Scientist: The target is a DUF3850 domain-containing protein: MKVFTTSGLYEIREHRVKIFPSYFEAQVTNSKNFEIRKNDRNYQVGDLLILEEYDPTTENYTGREVHCLITYMTAFKQKPGYVVLGTRKLGTA

The starting antibody Fv, numbered sequentially along each chain, is: VH: QVQLVQSGAEVKKPGSSVKVSCKASGGTFTSFFIHWVRQAPGQGLEWIGRIDTEDLIANYNQKFKGRATITADKSTSTAYMELSSLRSEDTAVYYCARHDYNSAIGFQYWGQGTLVTVSS VL: QIQLTQSPSSLSASVGDRVTITCSASSSILALYWYQQKPGKAPKAWIYYTSNLASGVPSRFSGSGSGTDYTLTISSLQPEDFATYYCQQSFSLQETFGGGTKVEIK

Here is the predicted structure of the unmutated complex.
Amino acid sequence: MKVFTTSGLYEIREHRVKIFPSYFEAQVTNSKNFEIRKNDRNYQVGDLLILEEYDPTTENYTGREVHCLITYMTAFKQKPGYVVLGTRKLGTA
Amino acid sequence: QVQLVQSGAEVKKPGSSVKVSCKASGGTFTSFFIHWVRQAPGQGLEWIGRIDTEDLIANYNQKFKGRATITADKSTSTAYMELSSLRSEDTAVYYCARHDYNSAIGFQYWGQGTLVTVSS
Amino acid sequence: QIQLTQSPSSLSASVGDRVTITCSASSSILALYWYQQKPGKAPKAWIYYTSNLASGVPSRFSGSGSGTDYTLTISSLQPEDFATYYCQQSFSLQETFGGGTKVEIK
Repeated sequence: MKVFTTSGLYEIREHRVKIFPSYFEAQVTNSKNFEIRKNDRNYQVGDLLILEEYDPTTENYTGREVHCLITYMTAFKQKPGYVVLGTRKLGTA
Repeated sequence: QVQLVQSGAEVKKPGSSVKVSCKASGGTFTSFFIHWVRQAPGQGLEWIGRIDTEDLIANYNQKFKGRATITADKSTSTAYMELSSLRSEDTAVYYCARHDYNSAIGFQYWGQGTLVTVSS
Repeated sequence: QIQLTQSPSSLSASVGDRVTITCSASSSILALYWYQQKPGKAPKAWIYYTSNLASGVPSRFSGSGSGTDYTLTISSLQPEDFATYYCQQSFSLQETFGGGTKVEIK
């Protein structure tokens, strides 16, 4: 995460995206430290990735979220337009 | 430049509905959230809900669920907030605010506000 | 739903004073935001993700905190800082604002 200082030129970037409950739990328990996503948000290393838990069976958000730092990014052997984001969990609440 | 322009002031009777518009210009319409926030006279800020302009999924403050409907029209770059079953305590200035997907700043851009007065 | 309690609700201070405003959350959150609002105007983003100054915010402002307790500090109050400050959180997809702290000139 880029730190904005009083003399800095960087704005902290964030992306809020849906995540289904089973994948959410995997992030919470640290079993999963990556996300595979269509890069329609122009993800960059150092951005915040906020995973908002969404239950497709109720068609509603559950109210839980996880804050992650994007630590790595690659499109190696992905479908066109998709990326793998390495994530480090900053916190759950 | 980013600009949010809201529809004009409204005077409504109790029991009726109001629909406030928020036209966004600057940048790509499908790249941000539009939030709705109100402020009753002399009071603080109260969040009503948001809409994701990409997938058009809205989320609401539980207090307003069932009365508020937030929508958007991609072709006109306009978001809407409709509040039904109006009461006198719904008298407030209603703001739209833009939160860009890739910015941690939160509600960086605000509309000018729309006064909705509910009186019998 | 997380409730934010700001303290004090208002304060009166002189130019040059150090001012501290607190915001307490009813349960732990991950980050807090601050907005400045002047009469008749829409709020302005002021401090984001707890401690980061929005563009154009003077360096005399700072934000800090974690868990349930957060602060906004003005190291040396200036005439243009007289406004109402609101804390805000976005955890749980339920955006909530504190009740506001009005900072007035003495």

Colleague: However plausible they look, all the structures and binding effects here are computed, not measured.

Scientist: Using H: and L: for the heavy and light chains, and no prefix for the target, is it true that H:p.Ser103Thr + L:p.Ile29Val + L:p.Ala31Tyr + L:p.Asn52Phe would leave binding unaffected?

Colleague: No, predicted binding would rise, and this becomes the parent. In CDR-L1, L:Tyr31 packs against and hydrogen-bonds to His67, where alanine has no lasting contact; L:Val29, like isoleucine, has none either. H:Thr103 in CDR-H3 keeps the hydrogen bond to Glu11, and L:Phe52 in CDR-L2 gives Ile12 a more hydrophobic partner. The added rings may help, but no mutation is isolated.

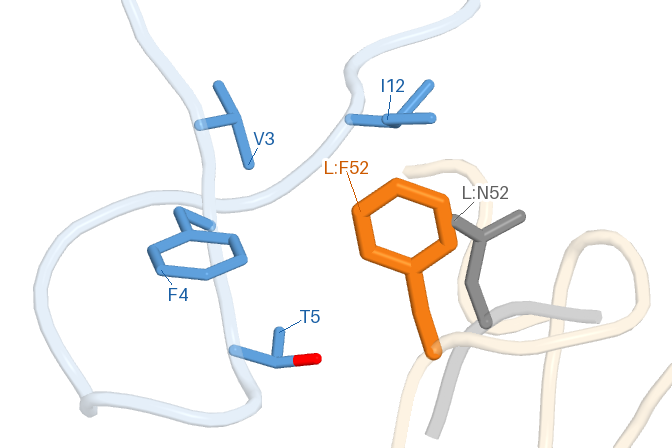
L:p.Asn52Phe near target Phe4 and Ile12, with the old side chain gray, the new one orange and target residues blue. Here and below, any dashes link polar atoms that lie close in one sampled model; a bond that most other predictions lack is treated as absent in the text.

Scientist: Does H:p.Thr103Lys leave binding unchanged?

Colleague: No, predicted binding goes down, so the parent stays. Threonine hydrogen-bonds to Glu11, whereas lysine only brushes Ile12 and Glu14. Despite the nearby glutamates, it forms no salt bridge, which suggests its charge is poorly placed.

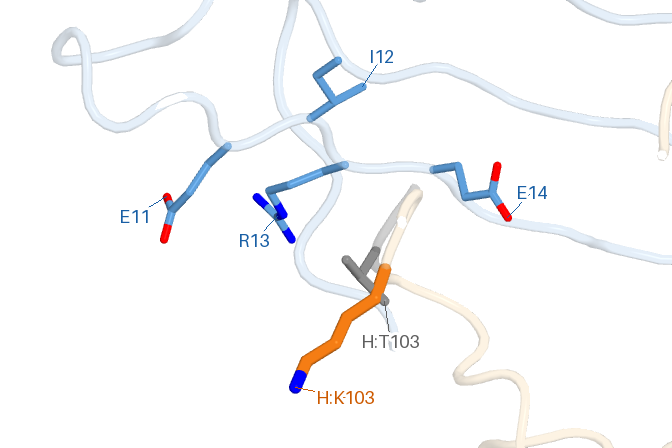
H:p.Thr103Lys beside target Glu11, Ile12 and Glu14.

Scientist: Where does L:p.Leu30Phe stand relative to the parent in binding the target?

Colleague: Far behind in the prediction, and it is dropped. This CDR-L1 leucine rests against His67 and Leu90. The variant cannot be placed reliably on the target, so no new contacts are available to explain the loss.

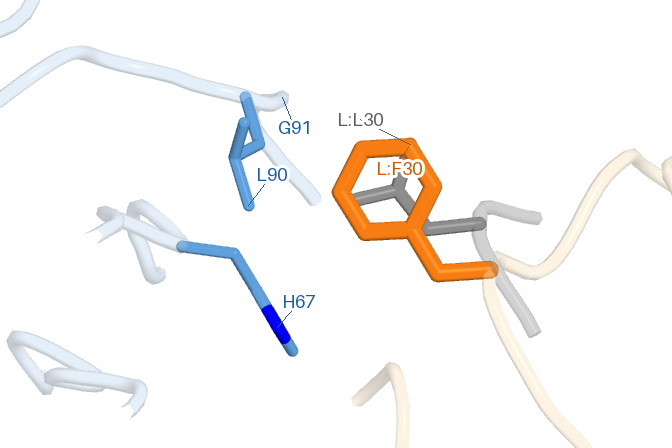
L:p.Leu30Phe with target His67, Leu90 and Gly91.

Scientist: Is it true that L:p.Tyr48His would leave binding unaffected?

Colleague: No, modelled binding would drop sharply, so tyrosine stays. This framework residue only grazes Tyr10, Glu11 and Ile12, yet histidine leaves no dependable bound structure. Such light contacts do not explain so large an effect.

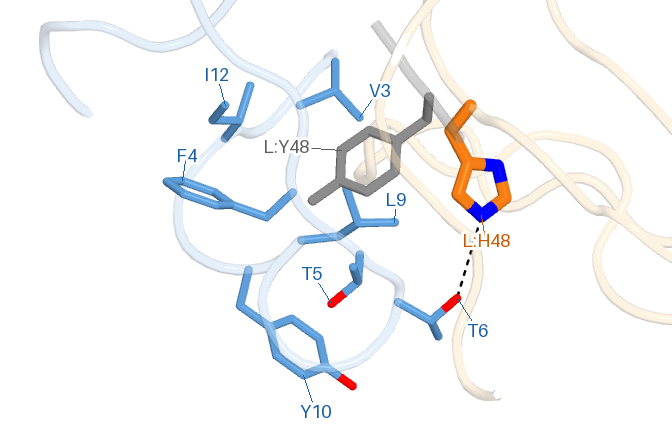
L:p.Tyr48His near target Phe4, Tyr10 and Ile12.

Scientist: Does L:p.Leu30Gly + L:p.Tyr48Pro leave binding unchanged?

Colleague: No, computed binding falls steeply, and neither is kept. The variant's placement is uncertain. Glycine removes the side chain lying against His67 and Leu90, while proline may distort the framework near Ile12. Either could be responsible.

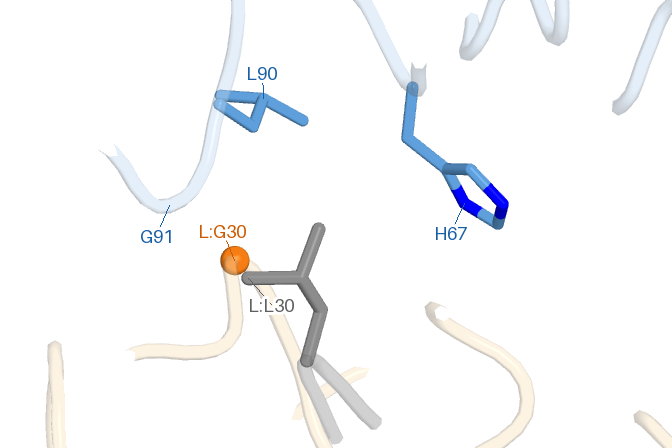
L:p.Leu30Gly with target His67, Leu90 and Gly91.

Scientist: How does binding with L:p.Ser92Asn compare with the parent?

Colleague: It is predicted to be ahead, and becomes the parent. Serine in CDR-L3 only skims Glu65 and Ala93, whereas asparagine hydrogen-bonds to Glu65 through its own backbone, so the benefit may lie in how the loop sits. Elsewhere, L:Tyr49 gains packing against Glu14, though L:Tyr31 loses its hydrogen bond to His67.

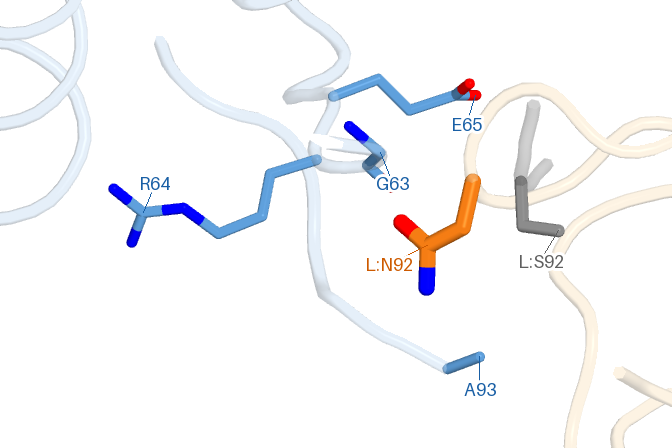
L:p.Ser92Asn beside target Gly63, Glu65 and Ala93.

Scientist: Would H:p.Tyr101Phe + L:p.Phe91Ile leave binding unaffected?

Colleague: No, predicted binding would drop a long way, and the parent stands. H:Tyr101 in CDR-H3 lies against Arg41, and L:Phe91 in CDR-L3 just reaches Glu65. One loses a hydroxyl and the other its ring, but without a trustworthy complex the cause is unclear.

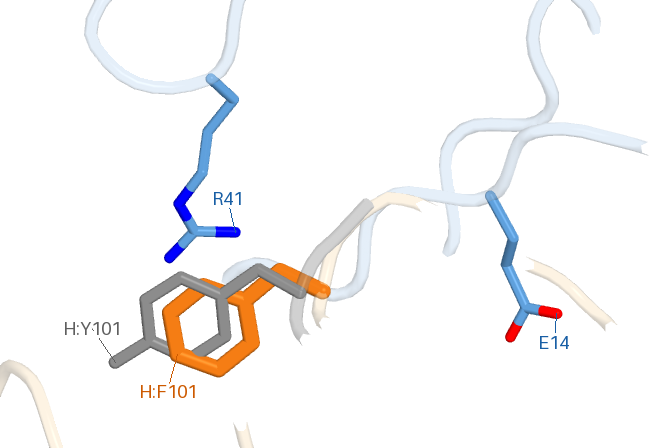
H:p.Tyr101Phe with target Glu14 and Arg41.

Scientist: Does H:p.Arg50Ala + H:p.Ile57Trp + L:p.Val29Trp + L:p.Asn92Thr leave binding unchanged?

Colleague: No, modelled binding goes down heavily, with no reliable placement, and all are discarded. In CDR-H2, alanine cannot supply the salt bridge to Glu52 or the hydrogen bond to Tyr61 that H:Arg50 makes. Tryptophans might crowd the places where H:Ile57 meets Lys18, Tyr54 and Tyr61 and where L:Val29 brushes Ala93. Branched threonine could also disturb the backbone bond to Glu65.

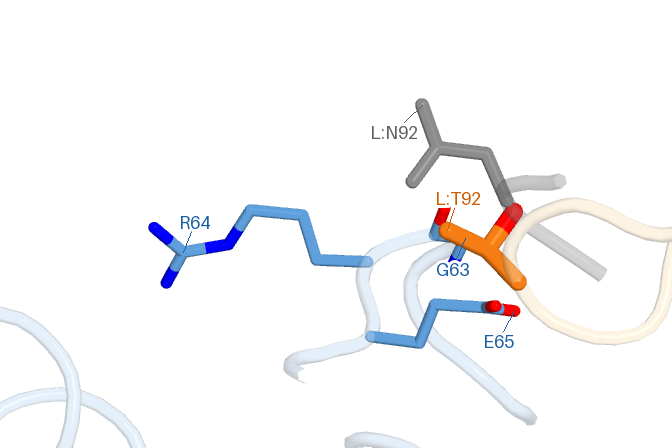
L:p.Asn92Thr near target Gly63, Arg64 and Glu65, with the variant overlaid on the parent's pose.

Scientist: Where does H:p.Thr103Val + L:p.Tyr49Gly stand against the parent?

Colleague: Far behind in predicted binding, so it goes no further. L:Tyr49 in CDR-L2 covers Ile12, Glu14 and Leu48 and hydrogen-bonds to Glu14; glycine keeps none of this. H:Val103, like threonine, makes only glancing contact, and H:Phe33 loses its packing against Arg16. The missing tyrosine seems the likelier cause, though this round does not isolate it.

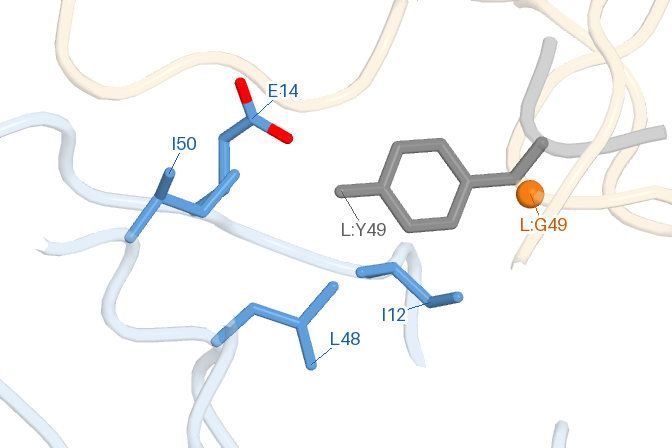
L:p.Tyr49Gly with target Ile12, Glu14, Leu48 and Ile50.

Scientist: Is it true that H:p.Glu54Asp + H:p.Tyr101His + H:p.Thr103Ser + L:p.Asn92Ser would leave binding unaffected?

Colleague: Yes, essentially unaffected in the prediction, so the parent remains. The shorter H:Asp54 in CDR-H2 loses the salt bridge to Arg41 but also escapes the like charge of Asp40. H:His101 keeps the packing against Arg41, and H:Ser103 stays marginal. L:Ser92 gives up the backbone bond to Glu65, while L:Phe91 gains one to His67. Gains and losses may cancel.

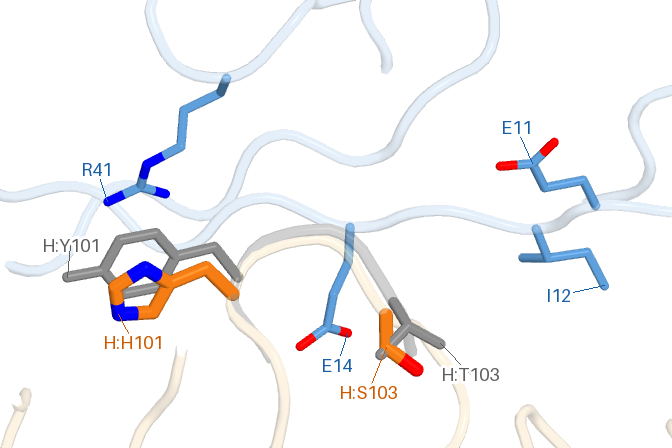
H:p.Tyr101His + H:p.Thr103Ser near target Glu11, Glu14 and Arg41.

Scientist: Does H:p.Tyr101Glu + H:p.Asn102Lys + L:p.Tyr49Thr + L:p.Phe52Leu leave binding unchanged?

Colleague: No, computed binding falls sharply, and none is retained. The parent's rings against Arg41, Ile12 and Leu48 are removed, along with the CDR-H3 asparagine that hydrogen-bonds to His15. Lost aromatic packing is a plausible cause, but the new complex is too uncertain to tell.

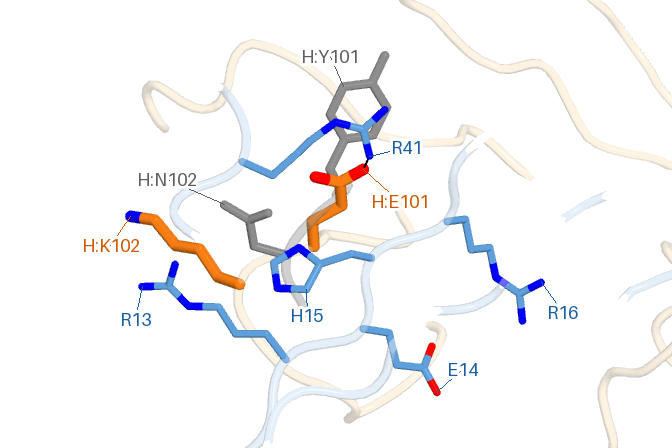
H:p.Tyr101Glu + H:p.Asn102Lys near target Glu14, His15 and Arg41.

Scientist: Where does H:p.His99Lys + L:p.Leu30Phe + L:p.Phe52Asn + L:p.Leu93Gly stand relative to the parent?

Colleague: Level in predicted binding, and it is not adopted. H:Lys99 in CDR-H3 turns a faint contact with Glu14 into a salt bridge. Meanwhile, L:Phe30 keeps His67 but not Thr92 or Ala93, and L:Asn52 hardly reaches Ile12. L:Gly93 in CDR-L3 trades leucine's contacts with Glu52, Tyr61, Gly63 and Glu65 for a backbone bond to Glu52. The new polar contacts may offset the lost packing.

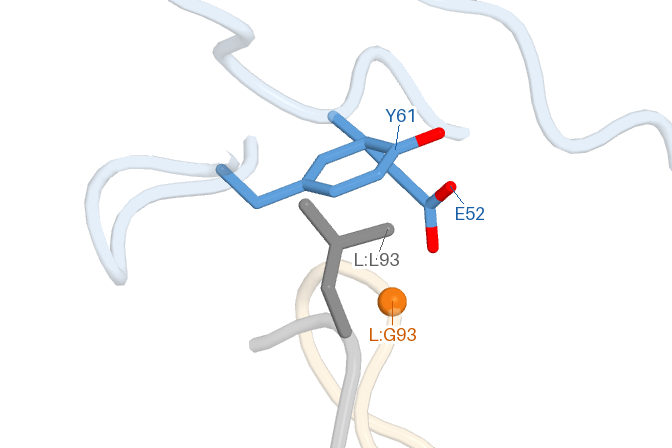
L:p.Leu93Gly beside target Glu52 and Tyr61, with the parent overlaid on the variant's pose.

Scientist: Would H:p.Ala104Tyr + L:p.Ser28Thr leave binding unaffected?

Colleague: No, binding is expected to drop greatly, so both are set aside. H:Ala104 in CDR-H3 nestles against Ile12, backbone bonded to backbone, and L:Ser28 in CDR-L1 touches Ala93. Tyrosine may be too bulky for that close approach, but the variant has no convincing bound structure to confirm it.

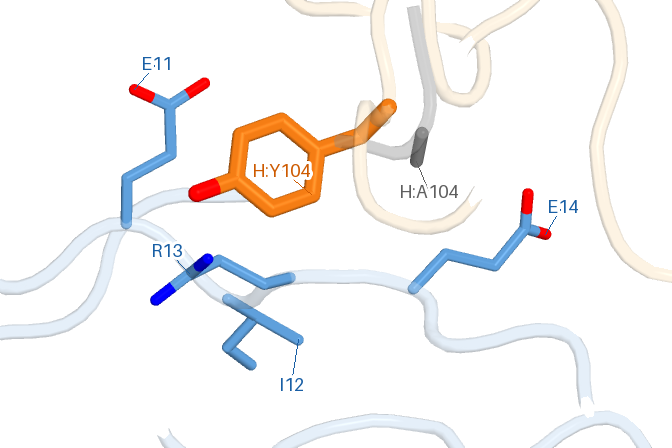
H:p.Ala104Tyr beside target Glu11, Ile12 and Glu14.

Scientist: Does H:p.Arg50Lys + L:p.Leu93Val leave binding unchanged?

Colleague: No, predicted binding goes down, and the parent holds. Valine keeps leucine's contacts. Lysine preserves the salt bridge to Glu52 and avoids the like charge of Arg16, but loses the hydrogen bond to Tyr61. Arginine's broader head may serve both partners better, although valine could share the blame.

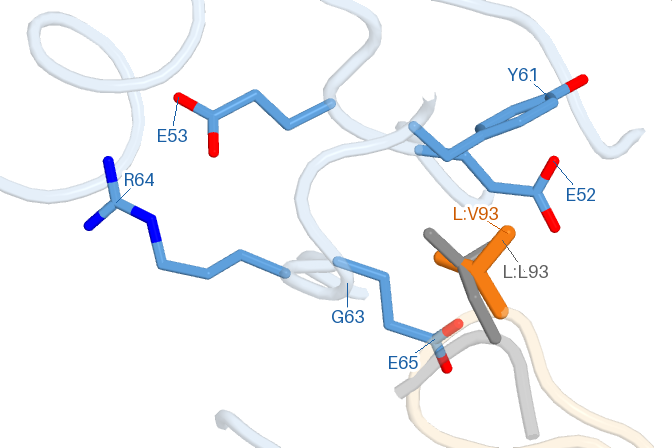
L:p.Leu93Val with target Glu52, Tyr61, Gly63 and Glu65.

Scientist: How does L:p.Phe91Trp stand against the parent?

Colleague: Behind in modelled binding, so phenylalanine stays. It only skims Glu65, whereas tryptophan lies against His67, Thr92 and Ala93. L:Leu30 loses its contact with Thr92, so the larger ring may be competing for surface that a neighbor already covers.

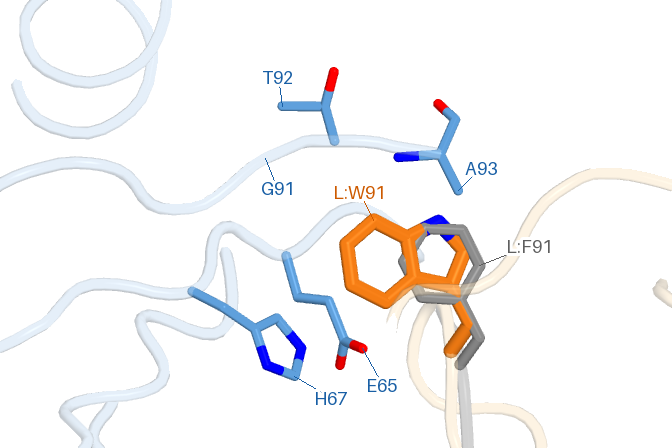
L:p.Phe91Trp near target Glu65, His67, Thr92 and Ala93.

Scientist: Is it true that H:p.Asp52Tyr + H:p.Asn102Arg would leave binding unaffected?

Colleague: No, predicted binding would drop steeply, and neither is carried forward. Tyrosine cannot make the CDR-H2 aspartate's salt bridge to Lys18, and arginine replaces the small, neutral partner of His15 with a long, charged one. Both could hurt, but the variant's position on the target is unresolved.

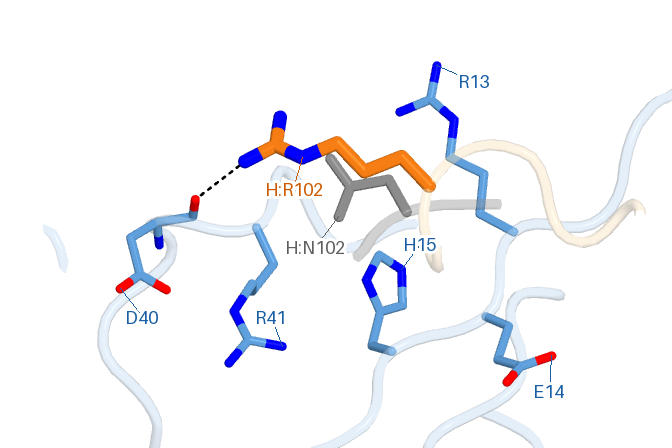
H:p.Asn102Arg near target Arg13, His15, Asp40 and Arg41.

Scientist: Does H:p.Asn59Tyr + H:p.Asn102Ser + L:p.Ser28Tyr + L:p.Tyr31Phe leave binding unchanged?

Colleague: No, computed binding goes down, leaving the parent in place. H:Tyr59 in CDR-H2 adds Gly63 to the existing Tyr61 contact, and H:Ser102 still hydrogen-bonds to His15. However, L:Tyr28 leaves Ala93 and only brushes Thr92, while L:Phe31 shifts from His67 to Leu48. H:Glu54 also loses its salt bridge to Arg41, so the cost may be spread across the interface.

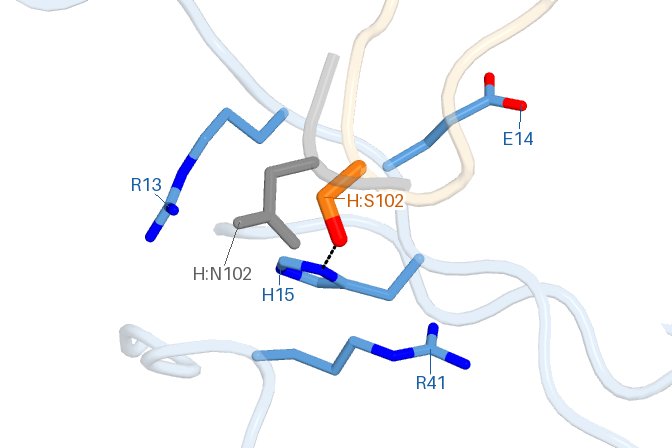
H:p.Asn102Ser beside target Glu14, His15 and Arg41.

Scientist: Where does H:p.Tyr101His + L:p.Leu30Phe stand relative to the parent?

Colleague: Far ahead in predicted binding, and it becomes the parent. Histidine keeps the packing against Arg41, while phenylalanine adds Gly91 to leucine's contacts with His67, Thr92 and Ala93. H:Asn102 and H:Thr103 gain backbone bonds to the backbone of Glu14, suggesting a better seated CDR-H3, though L:Tyr49 loses its hold on that residue. Neither mutation earns the credit alone: each appears in a neutral combination, and L:p.Leu30Phe by itself fares very badly in an earlier parent. Its effect seems to depend on the surrounding sequence.

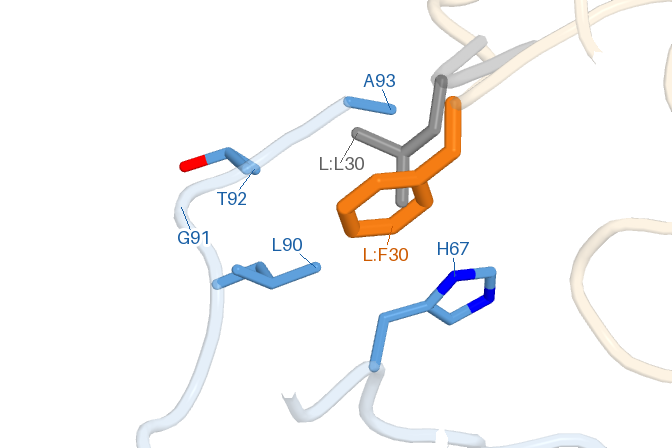
L:p.Leu30Phe with target His67, Gly91, Thr92 and Ala93.

Scientist: Which design is best overall?

Colleague: That one, predicted to bind far better than the start, with a confidently modelled interface. It carries H:p.Tyr101His + H:p.Ser103Thr + L:p.Ile29Val + L:p.Leu30Phe + L:p.Ala31Tyr + L:p.Asn52Phe + L:p.Ser92Asn, and its sequence is: VH: QVQLVQSGAEVKKPGSSVKVSCKASGGTFTSFFIHWVRQAPGQGLEWIGRIDTEDLIANYNQKFKGRATITADKSTSTAYMELSSLRSEDTAVYYCARHDHNTAIGFQYWGQGTLVTVSS VL: QIQLTQSPSSLSASVGDRVTITCSASSSVFYLYWYQQKPGKAPKAWIYYTSFLASGVPSRFSGSGSGTDYTLTISSLQPEDFATYYCQQSFNLQETFGGGTKVEIK

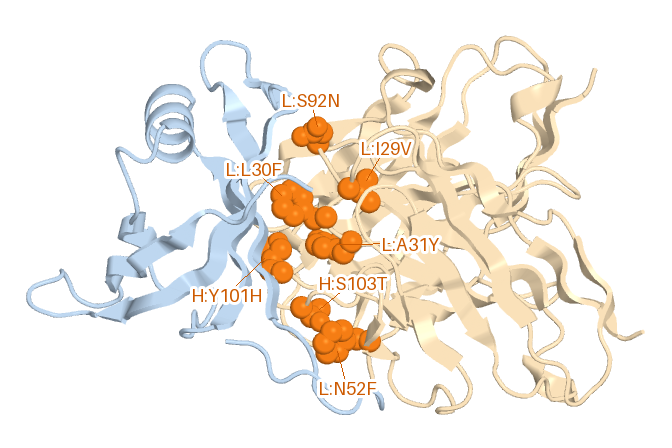
The whole final complex, with the target pale blue, the binder pale orange and side chains that differ from the start as orange spheres.

Scientist: What does this target want from a binder?

Colleague: The predictions favor aromatic cover from the light chain: L:Tyr48, L:Tyr49 and L:Phe52 around Ile12, with L:Tyr31 and, in this combination, L:Phe30 against His67. They favor matched charges in CDR-H2, where H:Arg50 pairs with Glu52, H:Asp52 and H:Asp55 with Lys18, and H:Glu54 with Arg41. Compact residues at H:102 to H:104 accompany backbone pairing with Ile12 and Glu14, beside H:His101 on Arg41. In CDR-L3, L:Asn92 and L:Leu93 offer backbone bonds to Glu65.

They disfavor lysine at H:103, histidine at L:48 and tryptophan at L:91, each tested alone. Combinations that remove L:Tyr49, replace H:Arg50 or H:Asp52, or enlarge H:Ala104 also do poorly. Extra bulk or charge is not enough in itself; the models favor side chains that fit alongside their neighbors and leave the existing salt bridges and backbone bonds intact.